The target was the DNA-binding protein Tneu_1679 from Pyrobaculum neutrophilum.

Target sequence: MAEGGYEDRELEELRRKKLEELQKKAELERQAQIAAAQRRIALKKILTPAALARLDNIRVVRPELAEALEQQLIALASSGRVRVPIDEDTLKEILEAVYSQSKREYRFRL

Starting minibinder sequence: SEFEEVAKKLVEAFKKGDKAGYVEFFKKLMELFKSGKVSDEQIASVAKRAVDTGSPAGVKIAAQALAEAKSDELFNALLQFNLVFLYHLFLKSQ

Folding the sequences together gives this model.
Amino acid sequence: MAEGGYEDRELEELRRKKLEELQKKAELERQAQIAAAQRRIALKKILTPAALARLDNIRVVRPELAEALEQQLIALASSGRVRVPIDEDTLKEILEAVYSQSKREYRFRL
Amino acid sequence: SEFEEVAKKLVEAFKKGDKAGYVEFFKKLMELFKSGKVSDEQIASVAKRAVDTGSPAGVKIAAQALAEAKSDELFNALLQFNLVFLYHLFLKSQ
């Protein structure tokens, strides 16, 4: 009977699947590291050193907010609608606008 | 309701990282706002719902939509919307 052969094949297939999963995870981690490095390079080009330092301080306390804010800042810079480099005063104004949403002083306008 | 249908689709597009759908349904939300069918509070509620999905892909496409906005009106609307969801991320991380 080929019972032993079926078990060996299933075990080999499970090993192959596990290896593929590990390779896929490693590739995703590499891609994430490359994306993070590219994002850091972009941030250095579009922010003054003082603005970048303030963003880094936010990252220590609120990493999810900092990551979202980074993406918004890069989008703003690439839009051509804001001055580059974005200085610390401008970043403070953006943060003030974010925090003011709780008071409904910032009305949605079209 | 027309609002709830548009809101559901916008949030779903955000959750899935579907940039084209996100922009399409955001534009429909803008039209409802212009016509007086949707309030500031309702728009803010949609932004909060998007944040509540916890989708990193959604945050990425929201930024991309802002960068790619072809009109000043769409850009300004997306910026205002993104400020609301940034506020809710701030609250979430407290």

Every structure and outcome here came from a computer prediction, and none was measured in the lab.

## Mutant 1: S93R

We began with S93R, which scored below the starting design, our template. Near the end of the binder's fifth helix, Ser93 had rested against the target's Arg62 and formed a hydrogen bond with it. Arginine gave up that bond and put one positive charge beside another, a likely reason for the decline. We kept the serine.

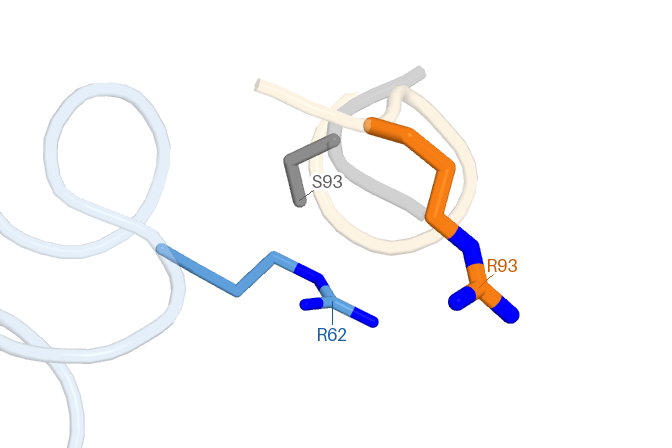
S93R beside the target's Arg62, with the old side chain in gray, the new one in orange and the target residue in blue. Only one of the repeated predictions is pictured each time, with dashes for its possible hydrogen bonds; the discussion ignores those that don't recur across predictions.

## Mutant 2: A67M

A67M scored about level with the template. Ala67, in the binder's fourth helix, had touched the target's Ala75. Methionine kept that contact and reached on to the target's Ser78, but the extra reach brought no evident benefit, and the template stayed as it was.

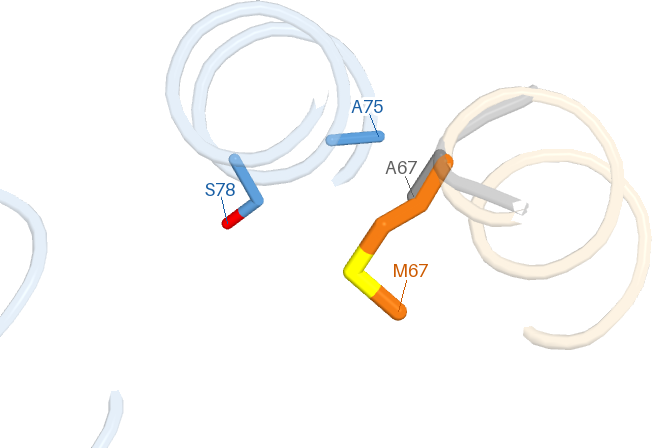
A67M with the target's Ala75 and Ser78.

## Mutant 3: K60H

Also in the fourth helix, K60H was predicted to diminish binding. Lysine had only grazed the target's Gln71, whereas histidine formed a hydrogen bond to it. Elsewhere, though, the binder's Met30 and Lys34 came away from the target's Leu110, and the binder's Leu66 from the target's Leu76. The lost packing may have outweighed the new bond. The substitution was dropped.

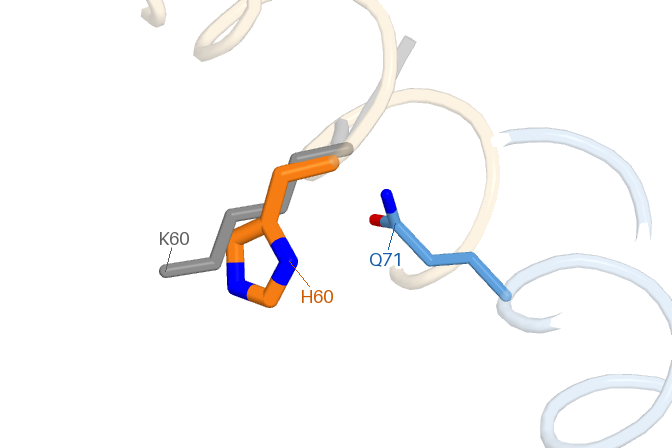
K60H next to the target's Gln71.

## Mutant 4: Y87T

Y87T was predicted to boost binding, and this mutant became the template. From the binder's fifth helix, tyrosine had spread across the target's Val98, Tyr99, Gln101 and Ser102. Threonine reached only Gln101 and Ser102.

So why might a smaller side chain have helped? The binder's Leu83 now met the target's Val98, while the binder's Val59 and Lys60 settled against the target's Gln71. Perhaps removing the bulky ring let the helices sit more comfortably, although some packing on the target's Ala75 and Ser79 was lost.

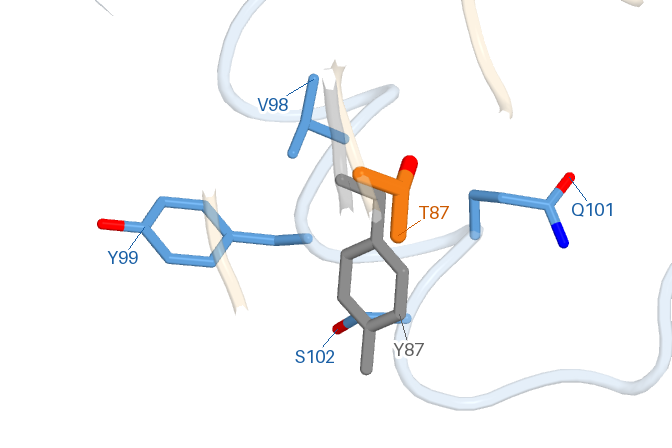
Y87T among the target's Val98, Tyr99, Gln101 and Ser102.

## Mutant 5: V59Y

With V59Y, predicted binding hardly moved. Val59, in the binder's fourth helix, had lain against the target's Ala68 and Gln71. Tyrosine kept Ala68 but traded Gln71 for packing and a hydrogen bond with the target's Glu64. It looked like an even exchange, and valine stayed.

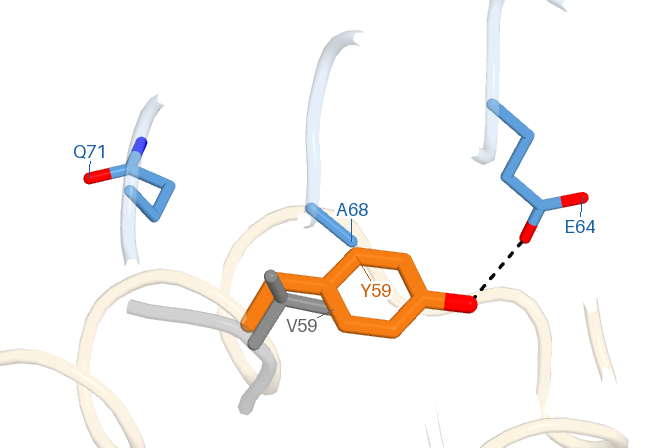
V59Y with the target's Glu64, Ala68 and Gln71.

## Mutant 6: F90E

F90E scored far below the template. Phe90, in the binder's fifth helix, had nestled among the target's Arg62, Leu65, Val98, Tyr99 and Ser102. Glutamate still touched Arg62 and Tyr99, and even made a salt bridge with the arginine, but it lost the others.

Notice that those included the nonpolar Leu65 and Val98. This site seemed to favor a broad hydrophobic ring, and a charge pair at its edge was apparently poor compensation. We kept phenylalanine.

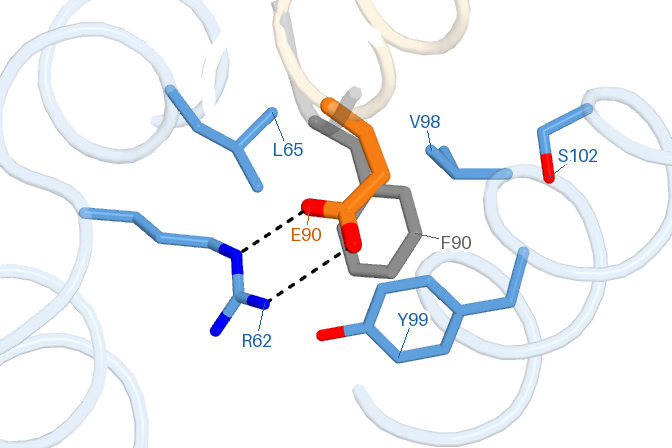
F90E amid the target's Arg62, Leu65, Val98, Tyr99 and Ser102.

## Mutant 7: D40S

Over in the binder's third helix, D40S left predicted binding much as it was. Aspartate had leaned on the target's Tyr106 and Arg107. Serine stayed with Arg107 and formed a hydrogen bond to the backbone of the target's Phe108. Meanwhile, the binder's Asn76 and Gln80 lost contacts with the target's Arg109, possibly cancelling any gain along this loop. The substitution was not carried forward.

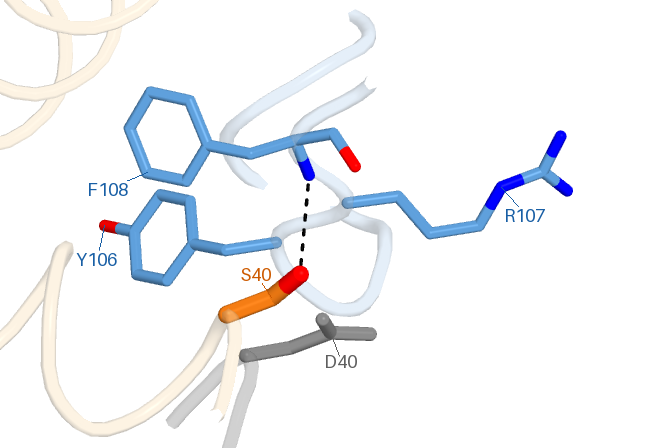
D40S alongside the target's Tyr106, Arg107 and Phe108.

## Mutant 8: F33Y/A62M/V84L/H88F

The combination F33Y/A62M/V84L/H88F scored above the template and replaced it. In the binder's second helix, Tyr33 preserved phenylalanine's packing against the target's Phe108 and Leu110 and added a hydrogen bond to the Phe108 backbone, something a hydroxyl group is well suited to do. In the fourth helix, Met62 just brushed the target's Gln72, where alanine had made no lasting contact.

In the binder's fifth helix, Leu84 extended valine's contact with the target's Tyr106 to take in Phe108. The binder's Phe88 also met Tyr106, whereas histidine had lacked a regular partner. A closer fit around the target's aromatic loop was a plausible explanation, but with the substitutions arriving together, we could not credit any one of them.

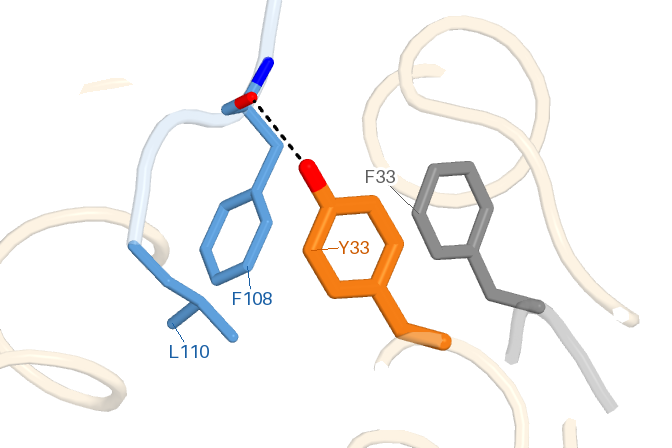
F33Y with the target's Phe108 and Leu110.

## Mutant 9: F88H

Putting histidine back, with F88H, made little difference to predicted binding. In this setting, either ring lay against the target's Tyr106. That suggested that phenylalanine at binder position 88 was not essential to the previous gain, although it remained in the template.

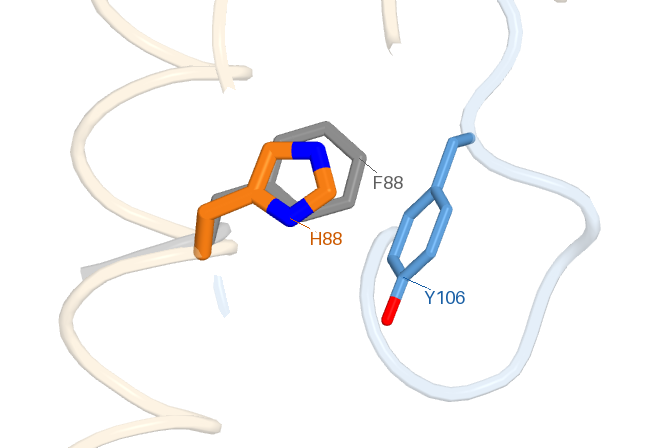
F88H beside the target's Tyr106.

## Mutant 10: L84M

L84M scored on a par with the template. Leucine had touched both Tyr106 and Phe108 on the target, and methionine held only Phe108. In return, the binder's Asn76 and Gln80 gained hydrogen bonds to the backbone of the target's Arg109. Either hydrophobic side chain seemed acceptable here, and we continued with leucine.

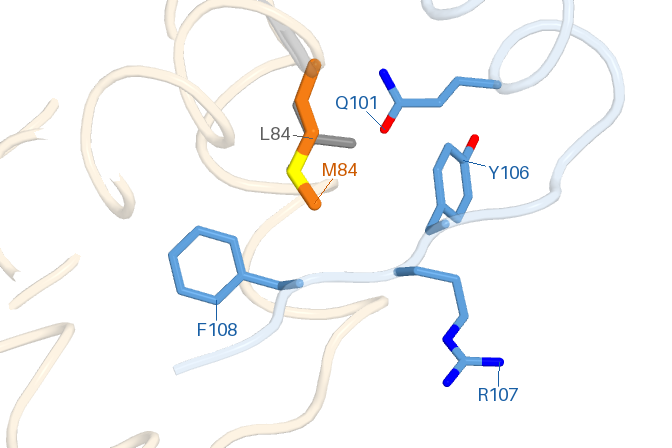
L84M near the target's Gln101, Tyr106, Arg107 and Phe108.

## Mutant 11: V59K/L84M/T87G/L91P

V59K/L84M/T87G/L91P was predicted to diminish binding sharply, and it was set aside. The binder's Lys59 swapped valine's contact with the target's Ala68 for a salt bridge to Glu64, and the binder's Met84 kept leucine's partners, Tyr106 and Phe108.

Farther along the binder's fifth helix, Thr87 had hydrogen-bonded to the target's Gln101 and fitted against Gln101, Ser102 and Tyr106. Glycine merely skimmed the surface. The binder's Leu91 had covered the target's Ser102 and Tyr106, and proline found no stable partner. Glycine and proline also tend to destabilize helices, so both the packing and the helix supporting it may have suffered, though this mutant could not separate the causes.

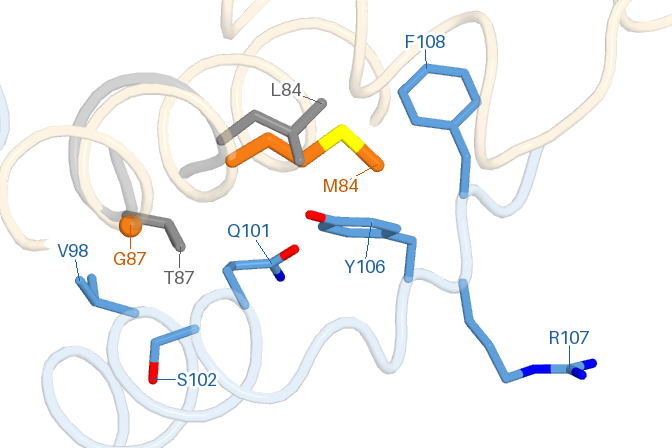
L84M and T87G with the target's Val98, Gln101, Ser102, Tyr106, Arg107 and Phe108.

## Mutant 12: A77Y/T87H/L89H/L91S

A77Y/T87H/L89H/L91S, all within the binder's fifth helix, scored far below the template and was discarded. Tyr77 pressed on the target's Phe108, which alanine had scarcely reached. The binder's His87 formed a hydrogen bond to the backbone of the target's Val98 in place of threonine's bond to Gln101, and lost Ser102 and Tyr106. The binder's His89 kept leucine's contacts with the target's Glu64 and Leu65, while its backbone bonded to Arg62. Serine at binder position 91 lost leucine's hold on Ser102 and Tyr106.

The effects spread to the binder's Tyr33, which shifted from the target's Phe108 toward Tyr106 and Arg107. This mutant and the preceding one had both removed the binder's Leu91, making that loss a suspect, though neither tested it alone.

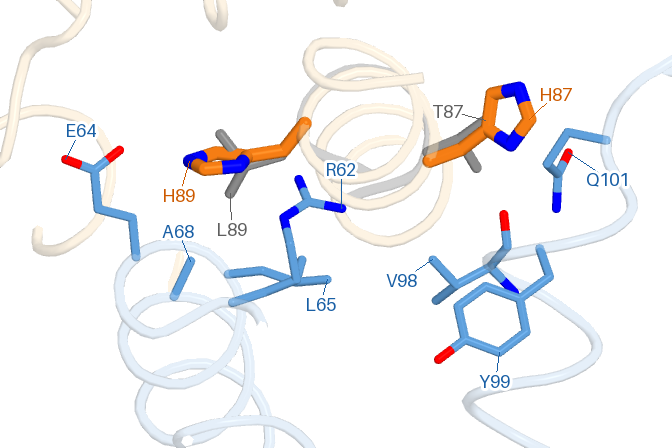
T87H and L89H with target residues including Arg62, Glu64, Leu65, Val98 and Gln101.

## Mutant 13: L79W

L79W was predicted to boost binding slightly, enough to give us a new template. Leu79, in the binder's fifth helix, had hardly reached the target's Leu76. Tryptophan lay against both Leu76 and the target's Ile94, and the other contacts stayed as they were. Its larger ring probably covered a hydrophobic patch that leucine was too short to fill.

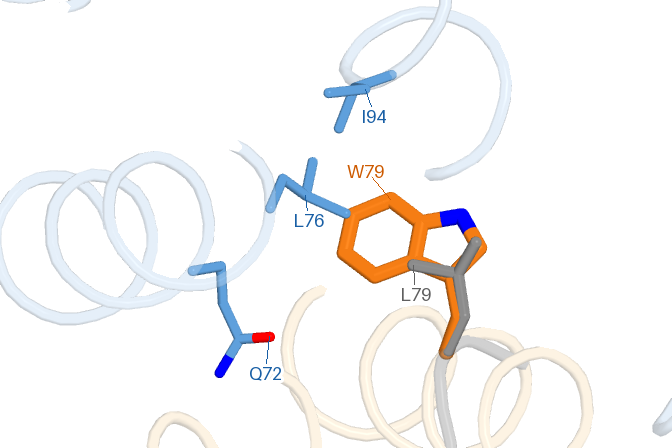
L79W with the target's Gln72, Leu76 and Ile94.

## Mutant 14: K60Q

Predicted binding was essentially unchanged by K60Q. Like lysine, glutamine made only glancing contact with the target's Gln71, and it also brushed the target's Arg39. Neither side chain seemed to contribute much from this fringe of the interface, so lysine remained.

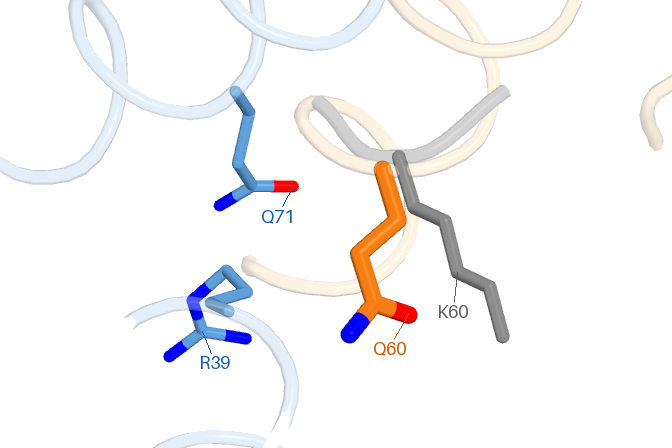
K60Q near the target's Arg39 and Gln71.

## Mutant 15: Y33R/K60Q/T87G/F88Y

Y33R/K60Q/T87G/F88Y roughly tied with the template and was not adopted. The binder's Arg33 lost tyrosine's hydrogen bond but still lay along the target's Phe108 and Leu110. The binder's Gln60 stayed at the margin by the target's Gln71, and tyrosine at position 88 kept phenylalanine's contact with the target's Tyr106. Glycine at position 87 again gave up threonine's hydrogen bond and close packing, while the binder's Asp40 gained packing and a backbone hydrogen bond with the target's Phe108.

Here, then, glycine was tolerated. Other changes may have compensated, but T87G alone now looked an unlikely explanation for the steep fall in mutant 11.

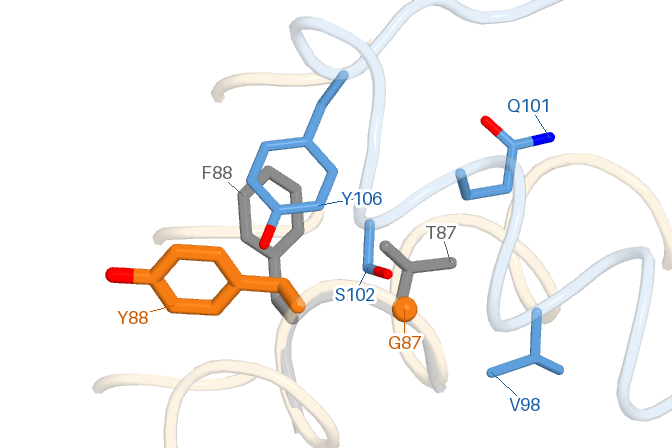
T87G and F88Y with the target's Val98, Gln101, Ser102 and Tyr106.

## What the predictions favored

The best design was mutant 13, which carried F33Y/A62M/L79W/V84L/Y87T/H88F. It scored far above the starting design, and its interface was predicted with confidence.

Final sequence: SEFEEVAKKLVEAFKKGDKAGYVEFFKKLMELYKSGKVSDEQIASVAKRAVDTGSPAGVKIMAQALAEAKSDELFNALWQFNLLFLTFLFLKSQ

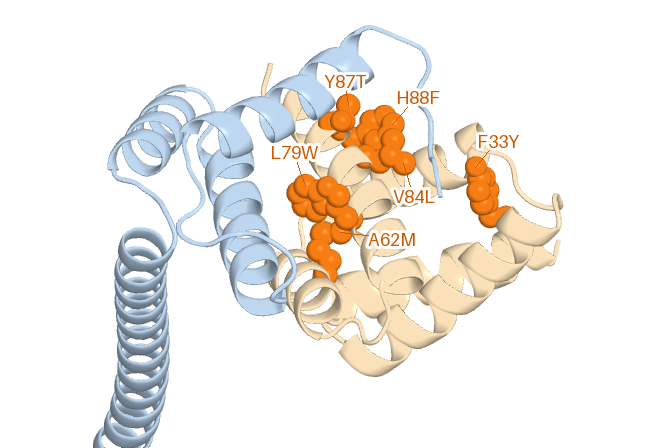
The whole final complex, with the target in pale blue, the binder in pale orange and the side chains that differ from the start as orange spheres.

So what did this target want? The predictions favored an intact fifth helix with a largely hydrophobic face. On that binder helix, Phe90 suited the site around the target's Leu65, Val98 and Tyr99, and a large ring at position 79 helped modestly over the target's Leu76 and Ile94. Leucine at binder position 91 looked worth preserving, and compact threonine at 87 was preferred to tyrosine. The binder's Phe75 and Leu86 supplied further packing, and its Asp72 and Lys92 paired with the target's Arg81 and Glu64, respectively, though none of these was varied.

The predictions also favored covering the target's loop at Tyr106, Phe108 and Leu110. In the best design, that job fell largely to tyrosine at binder position 33, leucine at 84 and a ring at 88, with methionine at 84 or histidine at 88 doing about as well.

They argued against arginine at binder position 93, beside the target's Arg62, and against histidine at 60. More tentatively, they warned against proline or serine at 91. Above all, they disfavored trading the hydrophobic ring at binder position 90 for glutamate, even with a salt bridge in return.